Engineer: What is the target, what is the starting design, and how does it sit?

Analyst: The target is FlgN, a bacterial chaperone for flagellar proteins, and this sequence may be one domain of it. The starting design is a 74-residue minibinder. Every pose and every binding effect we discuss is computed, not measured.

Target, FlgN: MILVHIEEELSRLEHERERIAVLLRESSEALTRLLLQLEAGEGTNKTEAGKLLGDLRYWLRASHETEAQIANVRRKQKGIAGDWALDLDRARHEIGCRMARLRRCCGAGEVS
Binder, starting design: NLPRFPRAVPRIRRIIRRVLRVIRRASGDDDSEEDLEEIKEALEILLRAVNFALAFMEGDDEEAEELEEEIEAA

Computed backbone of the complex, before any changes:
């Protein structure tokens, strides 16, 4: 079924997201250490800094692509759910209109 | 809810390119005070960009929005 396929794809993407988040956290910690070294006047290993920034560039791009895919899959999921909710609202509206017509018939006998 | 991460990506990528240019320029170990301050400011903005990405991925929409505003103001 299409909903089961969407849920499986979302689960796979969310696992991918978590792996990328772990790597970004490690890179964030390394970046923080680099900032602290510069603030302390200790200088920096420029080759190591370049490598860190290259890694960050790669993982930030990967995270962006994964998040875009998750957003697309969630939009499909919401669209299906929203269509179902809209159908329910149409049914409630039609029932209400039928009730109003019945009330008008019964209300015509009322004296005020 | 539209994802905010795609709107921030071009800014984050520009920040990364700027930081990489500054680091390559300073690779000769000429540590002028102006170059060091430029590197620090660029790294602080980059750290905010990484924290934005993490907050967005973890579903902390309020923190992600605050960080995005800070990145745009910088």
């Amino acid at each position: 079924m299409i909903l089961v396929h969407i849920e499986e794809e979302l689960s796979r993407l969310e696992h991918e997201r978590e792996r990328i988040a772990v790597l970004l956290r490690e890179s964030s910690e390394a970046l923080t250490r680099l900032l602290l070294q510069l603030e302390a006047g200790e200088g920096t290993n420029k080759t190591e800094a370049g490598k860190l920034l290259g890694d960050l560039r790669y993982w930030l791009r990967a995270s962006h692509e994964t998040e875009a895919q998750i957003a697309n899959v969630r939009r499909k999921q919401k669209g299906i759910a929203g269509d179902w909710a809209l159908d329910l609202d149409r049914a409630r509206h039609e029932i209400g209109c039928r009730m109003a017509r019945l009330r008008r018939c019964c209300g015509a006998g009322e004296v005020s | 809810n539209l994802p905010r991460f795609p709107r921030a990506v071009p800014r984050i990528r520009r920040i990364i390119r700027r930081v990489l240019r500054v680091i390559r320029r300073a690779s000769g170990d000429d540590d002028s005070e102006e170059d060091l301050e430029e590197i620090k400011e660029a790294l602080e903005i980059l750290l905010r960009a990484v924290n934005f990405a993490l907050a967005f991925m973890e579903g902390d929409d309020e923190e992600a929005e605050e960080l995005e505003e800070e990145i745009e103001a910088a």

The binder is modelled as two helices joined by a loop, lying against helical parts of the target. Helix 1 runs past the target's L53, R57, L60, H64 and E67, with F5, V9, I16 and V19 among the residues that meet them. Helix 2 covers a greasier stretch: L43 and L47 lie against the target's L31, L34 and L35, and L54 reaches A21, L24 and R25. Two salt bridges add charge pairing, D31 with the target's K46 and E58 with its R25. The starting design is the first incumbent, and each mutation is made on whichever design is the incumbent at that point.

Engineer: Start near the front of helix 1, with P10R. What does P10 do, and what happens when it becomes arginine?

Analyst: P10 has no steady contact with the target. Predicted affinity is essentially unchanged by P10R, so the incumbent stays. R10 finds no steady partner either, which probably explains the flat result. Around it, L2 picks up the target's E67 and P6 its H64, while I23 trades L53 for K46 and the backbone of M57 loses its hydrogen bond to the target's R17.

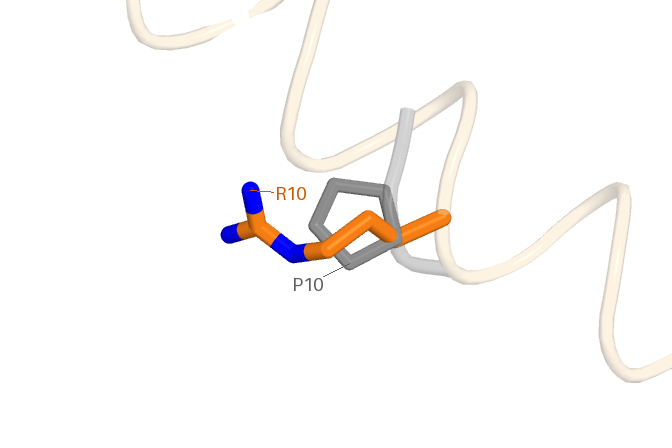
P10R in close-up, with the old side chain gray and the new one orange; target residues are blue in these views, but none is close enough to be drawn here. Each close-up shows one of several predicted models, with close polar atoms joined by dashes; some don't hold up in repeat predictions, and the text doesn't count them.

Engineer: Now the loop. G28Y puts a large aromatic ring where there was no side chain at all. Does the target notice?

Analyst: G28 only grazes the target's K46. In silico, the G28Y design neither outperforms nor underperforms the incumbent, which is kept. Y28 has no steady target contact, so the ring likely points at nothing useful. The M57 backbone hydrogen bond to the target's R17 is missing from this pose too.

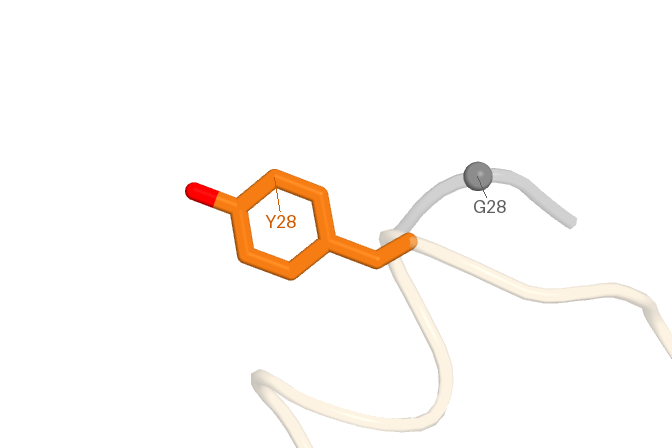
G28Y in close-up, with the old binder laid onto the new pose and no target residue close enough to be drawn.

Engineer: Same position, smaller and polar: G28N. What changes?

Analyst: The starting point is the same slight touch on the target's K46. Predicted binding is level with the incumbent, and G28 remains. N28 makes no steady contact, and again the M57 backbone loses its hydrogen bond to R17 of the target. A large ring and a small amide give the same answer, which suggests that this loop position sits outside the working interface.

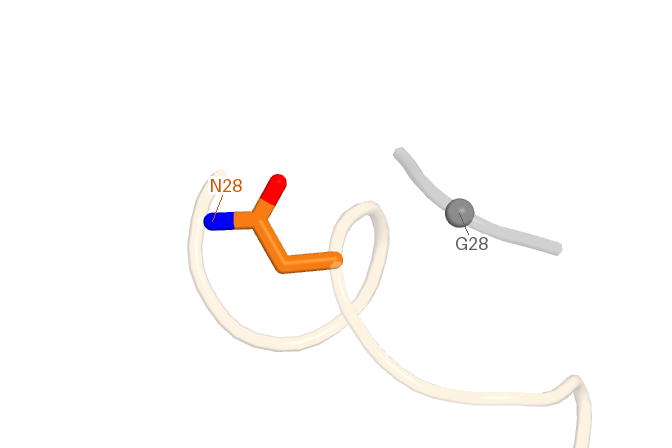
G28N in close-up, with the old binder laid onto the new pose and no target residue close enough to be drawn.

Engineer: Next, a pair, one mutation in each helix: I16V+L54P. What were those residues holding?

Analyst: I16 rests on the target's R57 and L60, and L54 on its A21, L24 and R25. The double mutant is predicted to bind more weakly, so neither mutation is kept. The model gives no trustworthy placement for V16 or P54, so there are no new contacts to read. Proline is a poor fit inside a helix, and that may be the larger problem, but the pair doesn't separate the two changes.

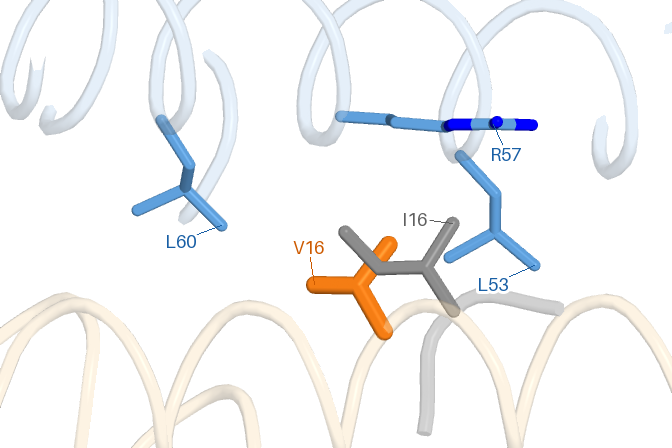
I16V in close-up, with the target's L53, R57 and L60.

Engineer: Back to the front of helix 1 for P6S. It swaps a rigid, greasy residue for a small polar one. What does P6 contribute?

Analyst: Nothing steady at the target. With P6S, the design is predicted to bind better than the incumbent and takes its place, so S6 is carried forward. S6 forms a hydrogen bond with the target's H64, a reasonable explanation for the gain. Nearby, L2 now meets the target's E67 and I12 its L60, while I23 lets go of L53.

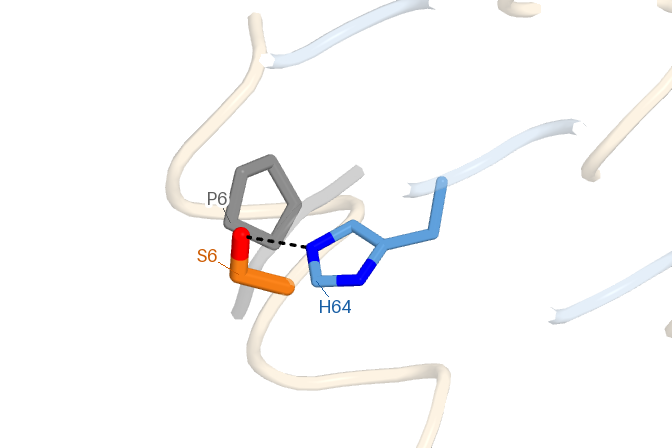
P6S in close-up, with the target's H64.

Engineer: With S6 in the incumbent, the next design is S6R+I39M. One mutation puts a long positive side chain beside H64, the other changes a greasy residue on helix 2. How does it do?

Analyst: S6 has its hydrogen bond to the target's H64, and I39 only skims L38. Predicted affinity doesn't move appreciably, and the incumbent stands. R6 gives up the hydrogen bond and only brushes H64, whereas M39 settles against L38 and I23 gains the target's A49. The loss and the gains may offset each other, though the pair can't show that. It does caution against leaning too heavily on the S6 hydrogen bond.

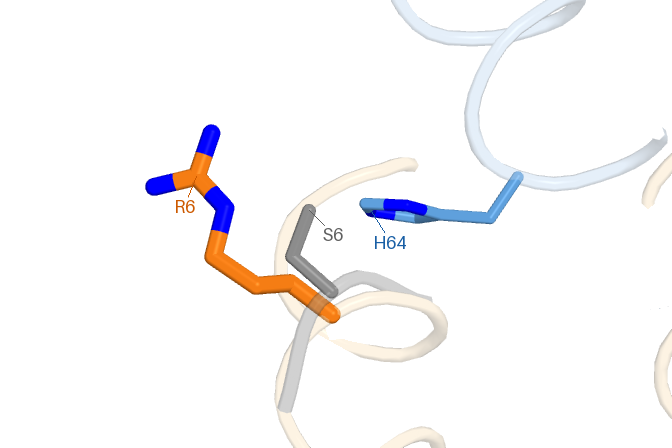
S6R in close-up, with the target's H64.

Engineer: F5L+V9T trims an aromatic ring and makes a neighbouring greasy position more polar. What is at stake?

Analyst: F5 covers the target's S63, H64 and E67, and V9 sits on H64. This design underperforms the incumbent in silico, and both mutations are dropped. L5 still reaches H64 and E67 but not S63, T9 stays on H64, and I12 loses L60. Less aromatic surface and a more polar residue 9 could both contribute; the pair leaves their shares open.

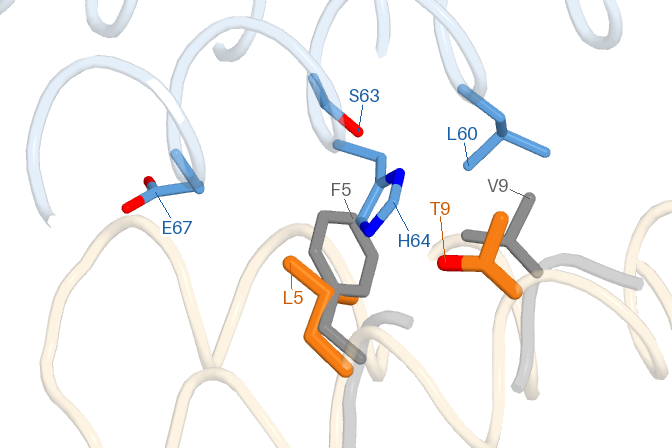
F5L and V9T in close-up, with the target's L60, S63, H64 and E67.

Engineer: On helix 2, L43A cuts a leucine down to a methyl group. Which contacts depend on it?

Analyst: L43 packs against the target's L34 and L35. Despite the cut, predicted binding holds steady, and the incumbent keeps its leucine. A43 retains L35 and loses L34, N51 drops its hydrogen bond to the target's S28, and I23 picks up A49. Losing that much greasy surface would normally be expected to hurt, and the contacts don't clearly say why it doesn't.

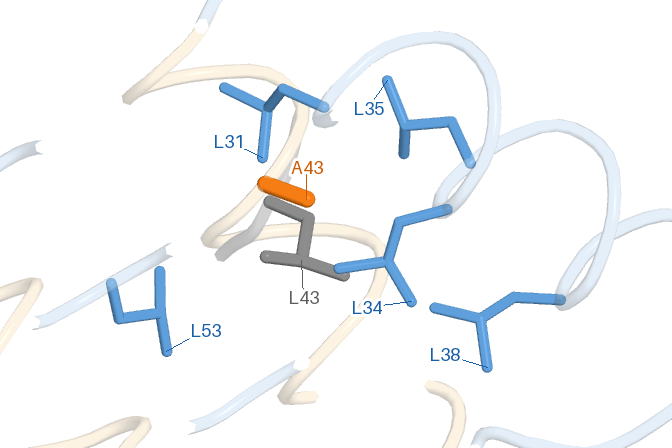
L43A in close-up, with the target's L31, L34, L35, L38 and L53.

Engineer: The same leucine gets a gentler change in I12L+L43M, which also reshapes a helix 1 residue. Does keeping both positions greasy preserve binding?

Analyst: I12 lies on the target's L60, and L43 on L34 and L35. The pair is predicted to diminish binding, so I12 and L43 both stay. Yet L12 keeps L60, and M43 even adds L31 to its two leucines. The contact list doesn't account for the drop, and the design doesn't show which mutation causes it.

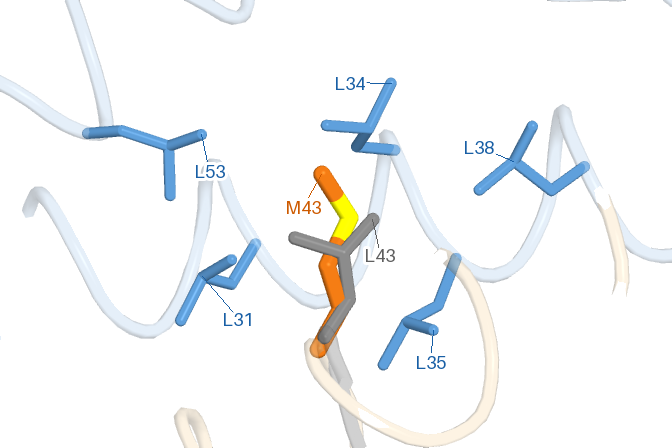
L43M in close-up, with the target's L31, L34, L35, L38 and L53.

Engineer: Then S6Q+I12V: a longer polar side chain at 6 and a slightly smaller greasy one at 12. What happens at H64 and L60?

Analyst: In the incumbent, S6 hydrogen-bonds to H64 and I12 packs on L60. Predicted affinity is lower for the double mutant, and the incumbent is retained. Q6 leans on H64 without the hydrogen bond, and V12 has only a marginal touch on L60. Weaker contact at both places fits the result, without dividing the blame. Elsewhere, L2 gains the target's A71, R13 comes near the like-charged R61, and V50 loses L24.

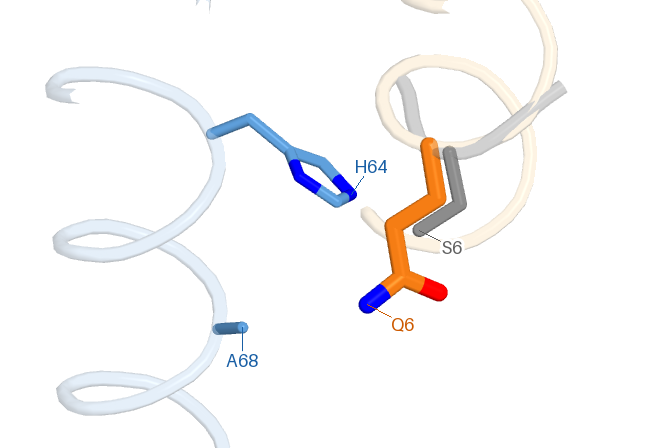
S6Q in close-up, with the target's H64 and A68.

Engineer: R13L removes a positive charge from helix 1 and puts in a greasy side chain. What was R13 doing?

Analyst: Very little: it just reaches the target's L60. The mutation is predicted to boost binding, and L13 joins S6 in the new incumbent. L13 packs against both R57 and L60. The likely reason is that a greasy side chain suits L60 better, while taking an arginine away from the target's own arginines removes some repulsion.

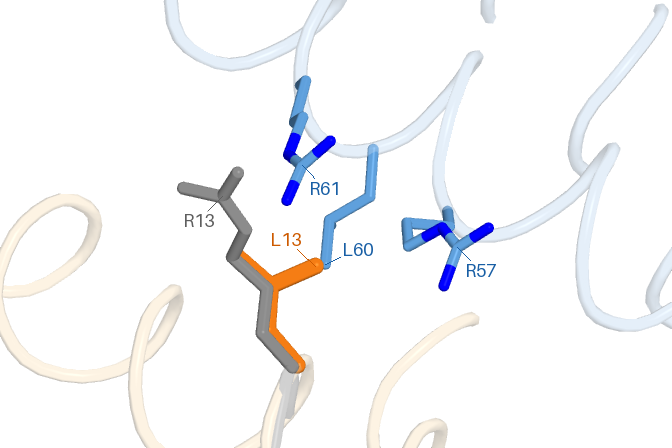
R13L in close-up, with the target's R57, L60 and R61.

Engineer: F5H+L54I comes next, keeping a ring at 5 but making it polar, and changing the branching of a greasy residue at 54. What do the two contact in the incumbent?

Analyst: F5 covers the target's S63, H64 and E67, while L54 packs on A21, L24 and R25. Together the mutations are predicted to bind worse, and neither is adopted. H5 holds on to H64 and E67, and I54 to L24 and R25, so each loses one neighbour. S6 also loses its hydrogen bond to H64, and D31 its salt bridge with K46. A more polar ring at 5 is one plausible cause, but this design can't isolate it.

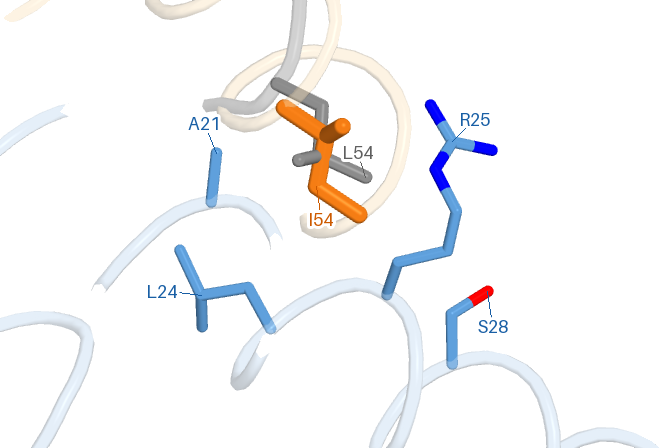
L54I in close-up, with the target's A21, L24, R25 and S28.

Engineer: L54I appears again, this time with a helix 1 partner: V19I+L54I. What does the new pairing do?

Analyst: V19 packs on the target's L53, and L54 is still on A21, L24 and R25. This design outperforms the incumbent in silico, so I19 and I54 are both carried forward. I19 stays on L53, I54 keeps L24 and R25 but not A21, and L46 loses L56. On paper that is no richer in contacts. The slightly larger I19 may fill space better against L53, but the credit belongs to the pair.

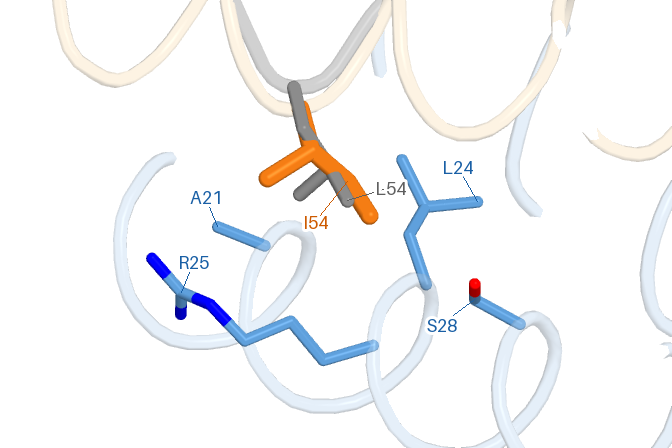
L54I in close-up, with the target's A21, L24, R25 and S28.

Engineer: Now F5H by itself, on the incumbent that already has I54. Does histidine work here without a partner mutation?

Analyst: F5 again sits on the target's S63, H64 and E67. F5H alone is predicted to bind more weakly, and phenylalanine stays. H5 touches the same three residues and even gains a hydrogen bond to S63, while V9 reaches L60. The probable cost is polarity: histidine is less greasy than phenylalanine, and one added hydrogen bond doesn't seem to make up for it.

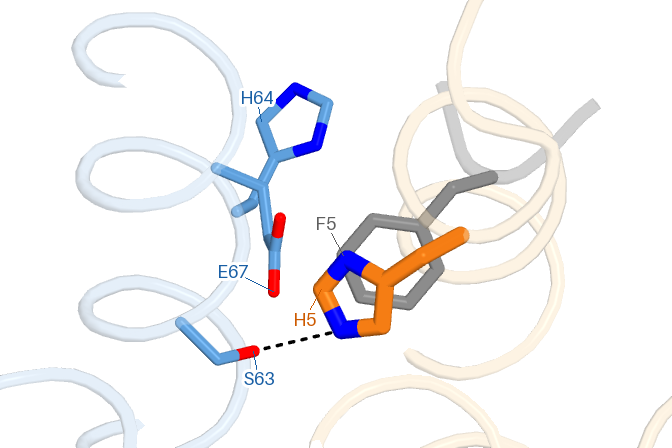
F5H in close-up, with the target's S63, H64 and E67.

Engineer: I16F+L47Y puts an aromatic ring into each helix. Is there room?

Analyst: I16 packs on the target's L53, L56 and R57, and L47 on S28, L31 and L35. Predicted affinity is far lower, a large drop, and the incumbent is unchanged. F16 keeps its three contacts and adds L60, but Y47 is left with L31 alone. Two bulky rings may be more than this close-packed region can take, although the pair doesn't say which one does the harm.

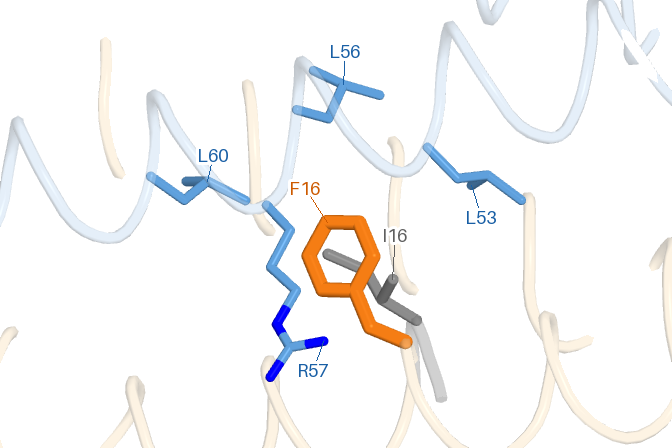
I16F in close-up, with the target's L53, L56, R57 and L60.

Engineer: A26M+V50L also adds size, but with flexible or aliphatic side chains, one in the loop and one in helix 2. What did the smaller residues touch?

Analyst: A26 has no steady target contact, and V50 packs on L24 and L56. The larger pair is predicted to bind more tightly, so M26 and L50 enter the incumbent. M26 now lies along K46, and L50 keeps L56 while exchanging L24 for S28. V9 gains L60, K40 gains L35 and L43 gains L31, against the loss of A68 by L2 and of L31 by L46. Extra greasy surface probably helps, with the credit shared between the two.

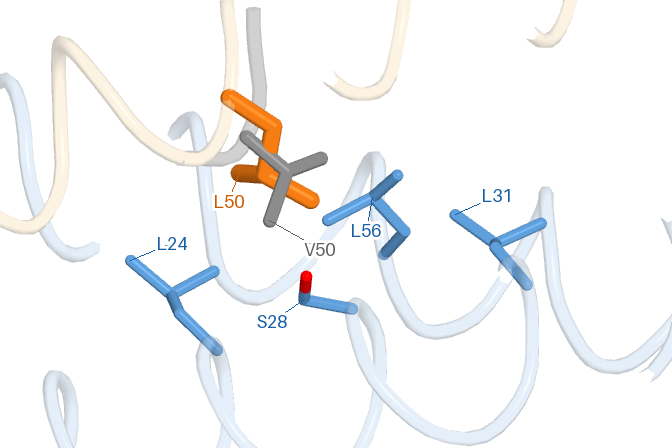
V50L in close-up, with the target's L24, S28, L31 and L56.

Engineer: I16T tests position 16 alone, with a smaller, more polar side chain. What becomes of its contacts?

Analyst: I16 packs on L53, L56 and R57 of the target. Predicted binding comes out about equal, and the incumbent keeps isoleucine. T16 holds L53 and R57 but loses L56. Threonine is branched like isoleucine and still carries a methyl group, which may be enough here.

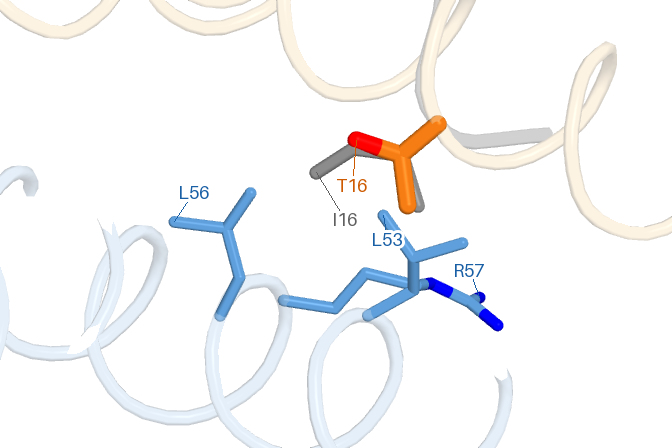
I16T in close-up, with the target's L53, L56 and R57.

Engineer: At the end of helix 1, I23L only moves a branch point. Does it matter?

Analyst: I23 rests on the target's K46. The mutation leaves predicted affinity about where it was, so I23 stays. L23 keeps K46 and adds A49. The two side chains are equal in size and similarly greasy, so a small difference is unsurprising.

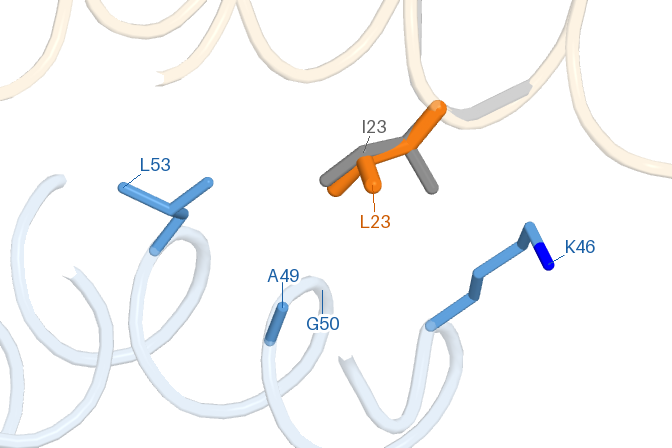
I23L in close-up, with the target's K46, A49, G50 and L53.

Engineer: Then I23L+E44R, which adds a charge reversal on helix 2. What surrounds E44?

Analyst: E44 packs on L35 but sits near the target's E39, a like charge; I23 is on K46 as before. This design is predicted to bind about as well as the incumbent, no better and no worse, and isn't adopted. R44 keeps L35 and turns the clash with E39 into a salt bridge, while L23 touches K46 and A49. L43 loses L31, which may offset some of the benefit. An exposed salt bridge often adds little, because both charges must give up water.

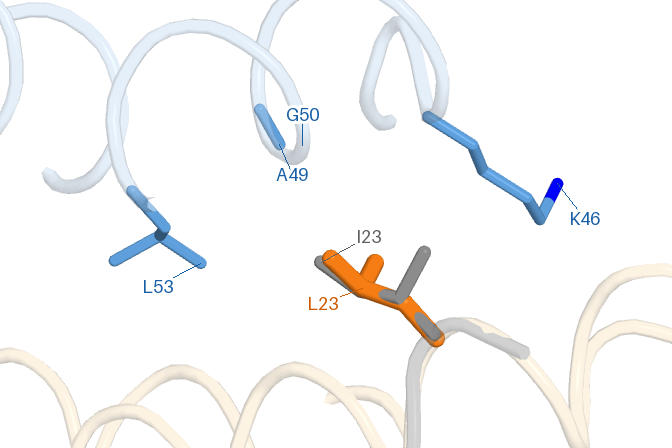
I23L in close-up, with the target's K46, A49, G50 and L53.

Engineer: So which design stands at the end?

Analyst: The one carrying P6S+R13L+V19I+A26M+V50L+L54I. It is predicted to bind far more tightly than the starting design, and its modelled interface is confident.

Final design: NLPRFSRAVPRILRIIRRILRVIRRMSGDDDSEEDLEEIKEALEILLRALNFAIAFMEGDDEEAEELEEEIEAA

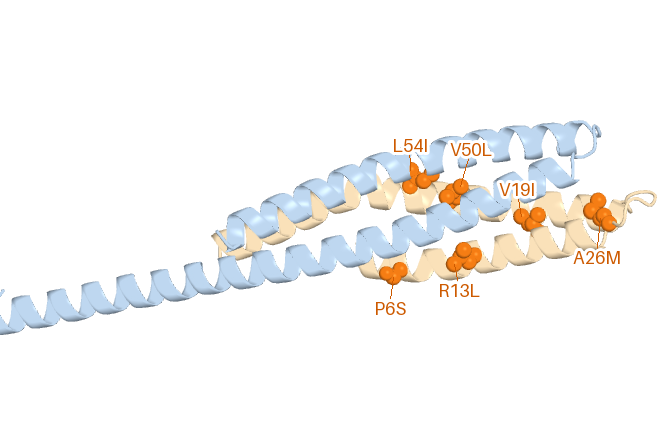
The whole final complex, with the target in pale blue, the binder in pale orange, and the side chains that differ from the start as orange spheres.

Engineer: What does this target want from a binder?

Analyst: The predictions favor two helices with greasy faces. On helix 1, position 5 wants phenylalanine over the target's S63, H64 and E67: histidine alone is predicted to weaken binding, and leucine appears only in a weaker pair. Position 13 favors leucine over arginine beside R57, L60 and R61. Isoleucine looks best kept at 12, against L60, since leucine and valine there both came in weaker pairs. Isoleucine at 19, against L53, arrived in a favorable pair.

On helix 2, aliphatic side chains suit the stretch from L24 to L35, along with L56. Leucine at 50 and isoleucine at 54 both came in with partners, and I54 also appeared in a weaker pair, so their separate worth is unsettled. In the loop, methionine at 26 gives K46 a greasy neighbour, with the same caveat.

Engineer: And what about polar groups, tolerant positions and things to avoid?

Analyst: A small serine at 6 is favored beside H64, though arginine there, paired with I39M, came out level. The salt bridges from D31 to K46 and from E58 to R25 look worth keeping, but neither was tested directly. Positions 10 and 28 seem indifferent to what was tried. Position 16 accepts threonine, 23 accepts leucine, and 43 accepts alanine, even though methionine at 43 came in a weaker pair.

The predictions advise against placing positive charge near R57 and R61, or trading the ring at 5 for something more polar. They also give reason to be wary of proline at 54 and of aromatic rings at 16 and 47, with the doubt that each of those was seen only in a pair.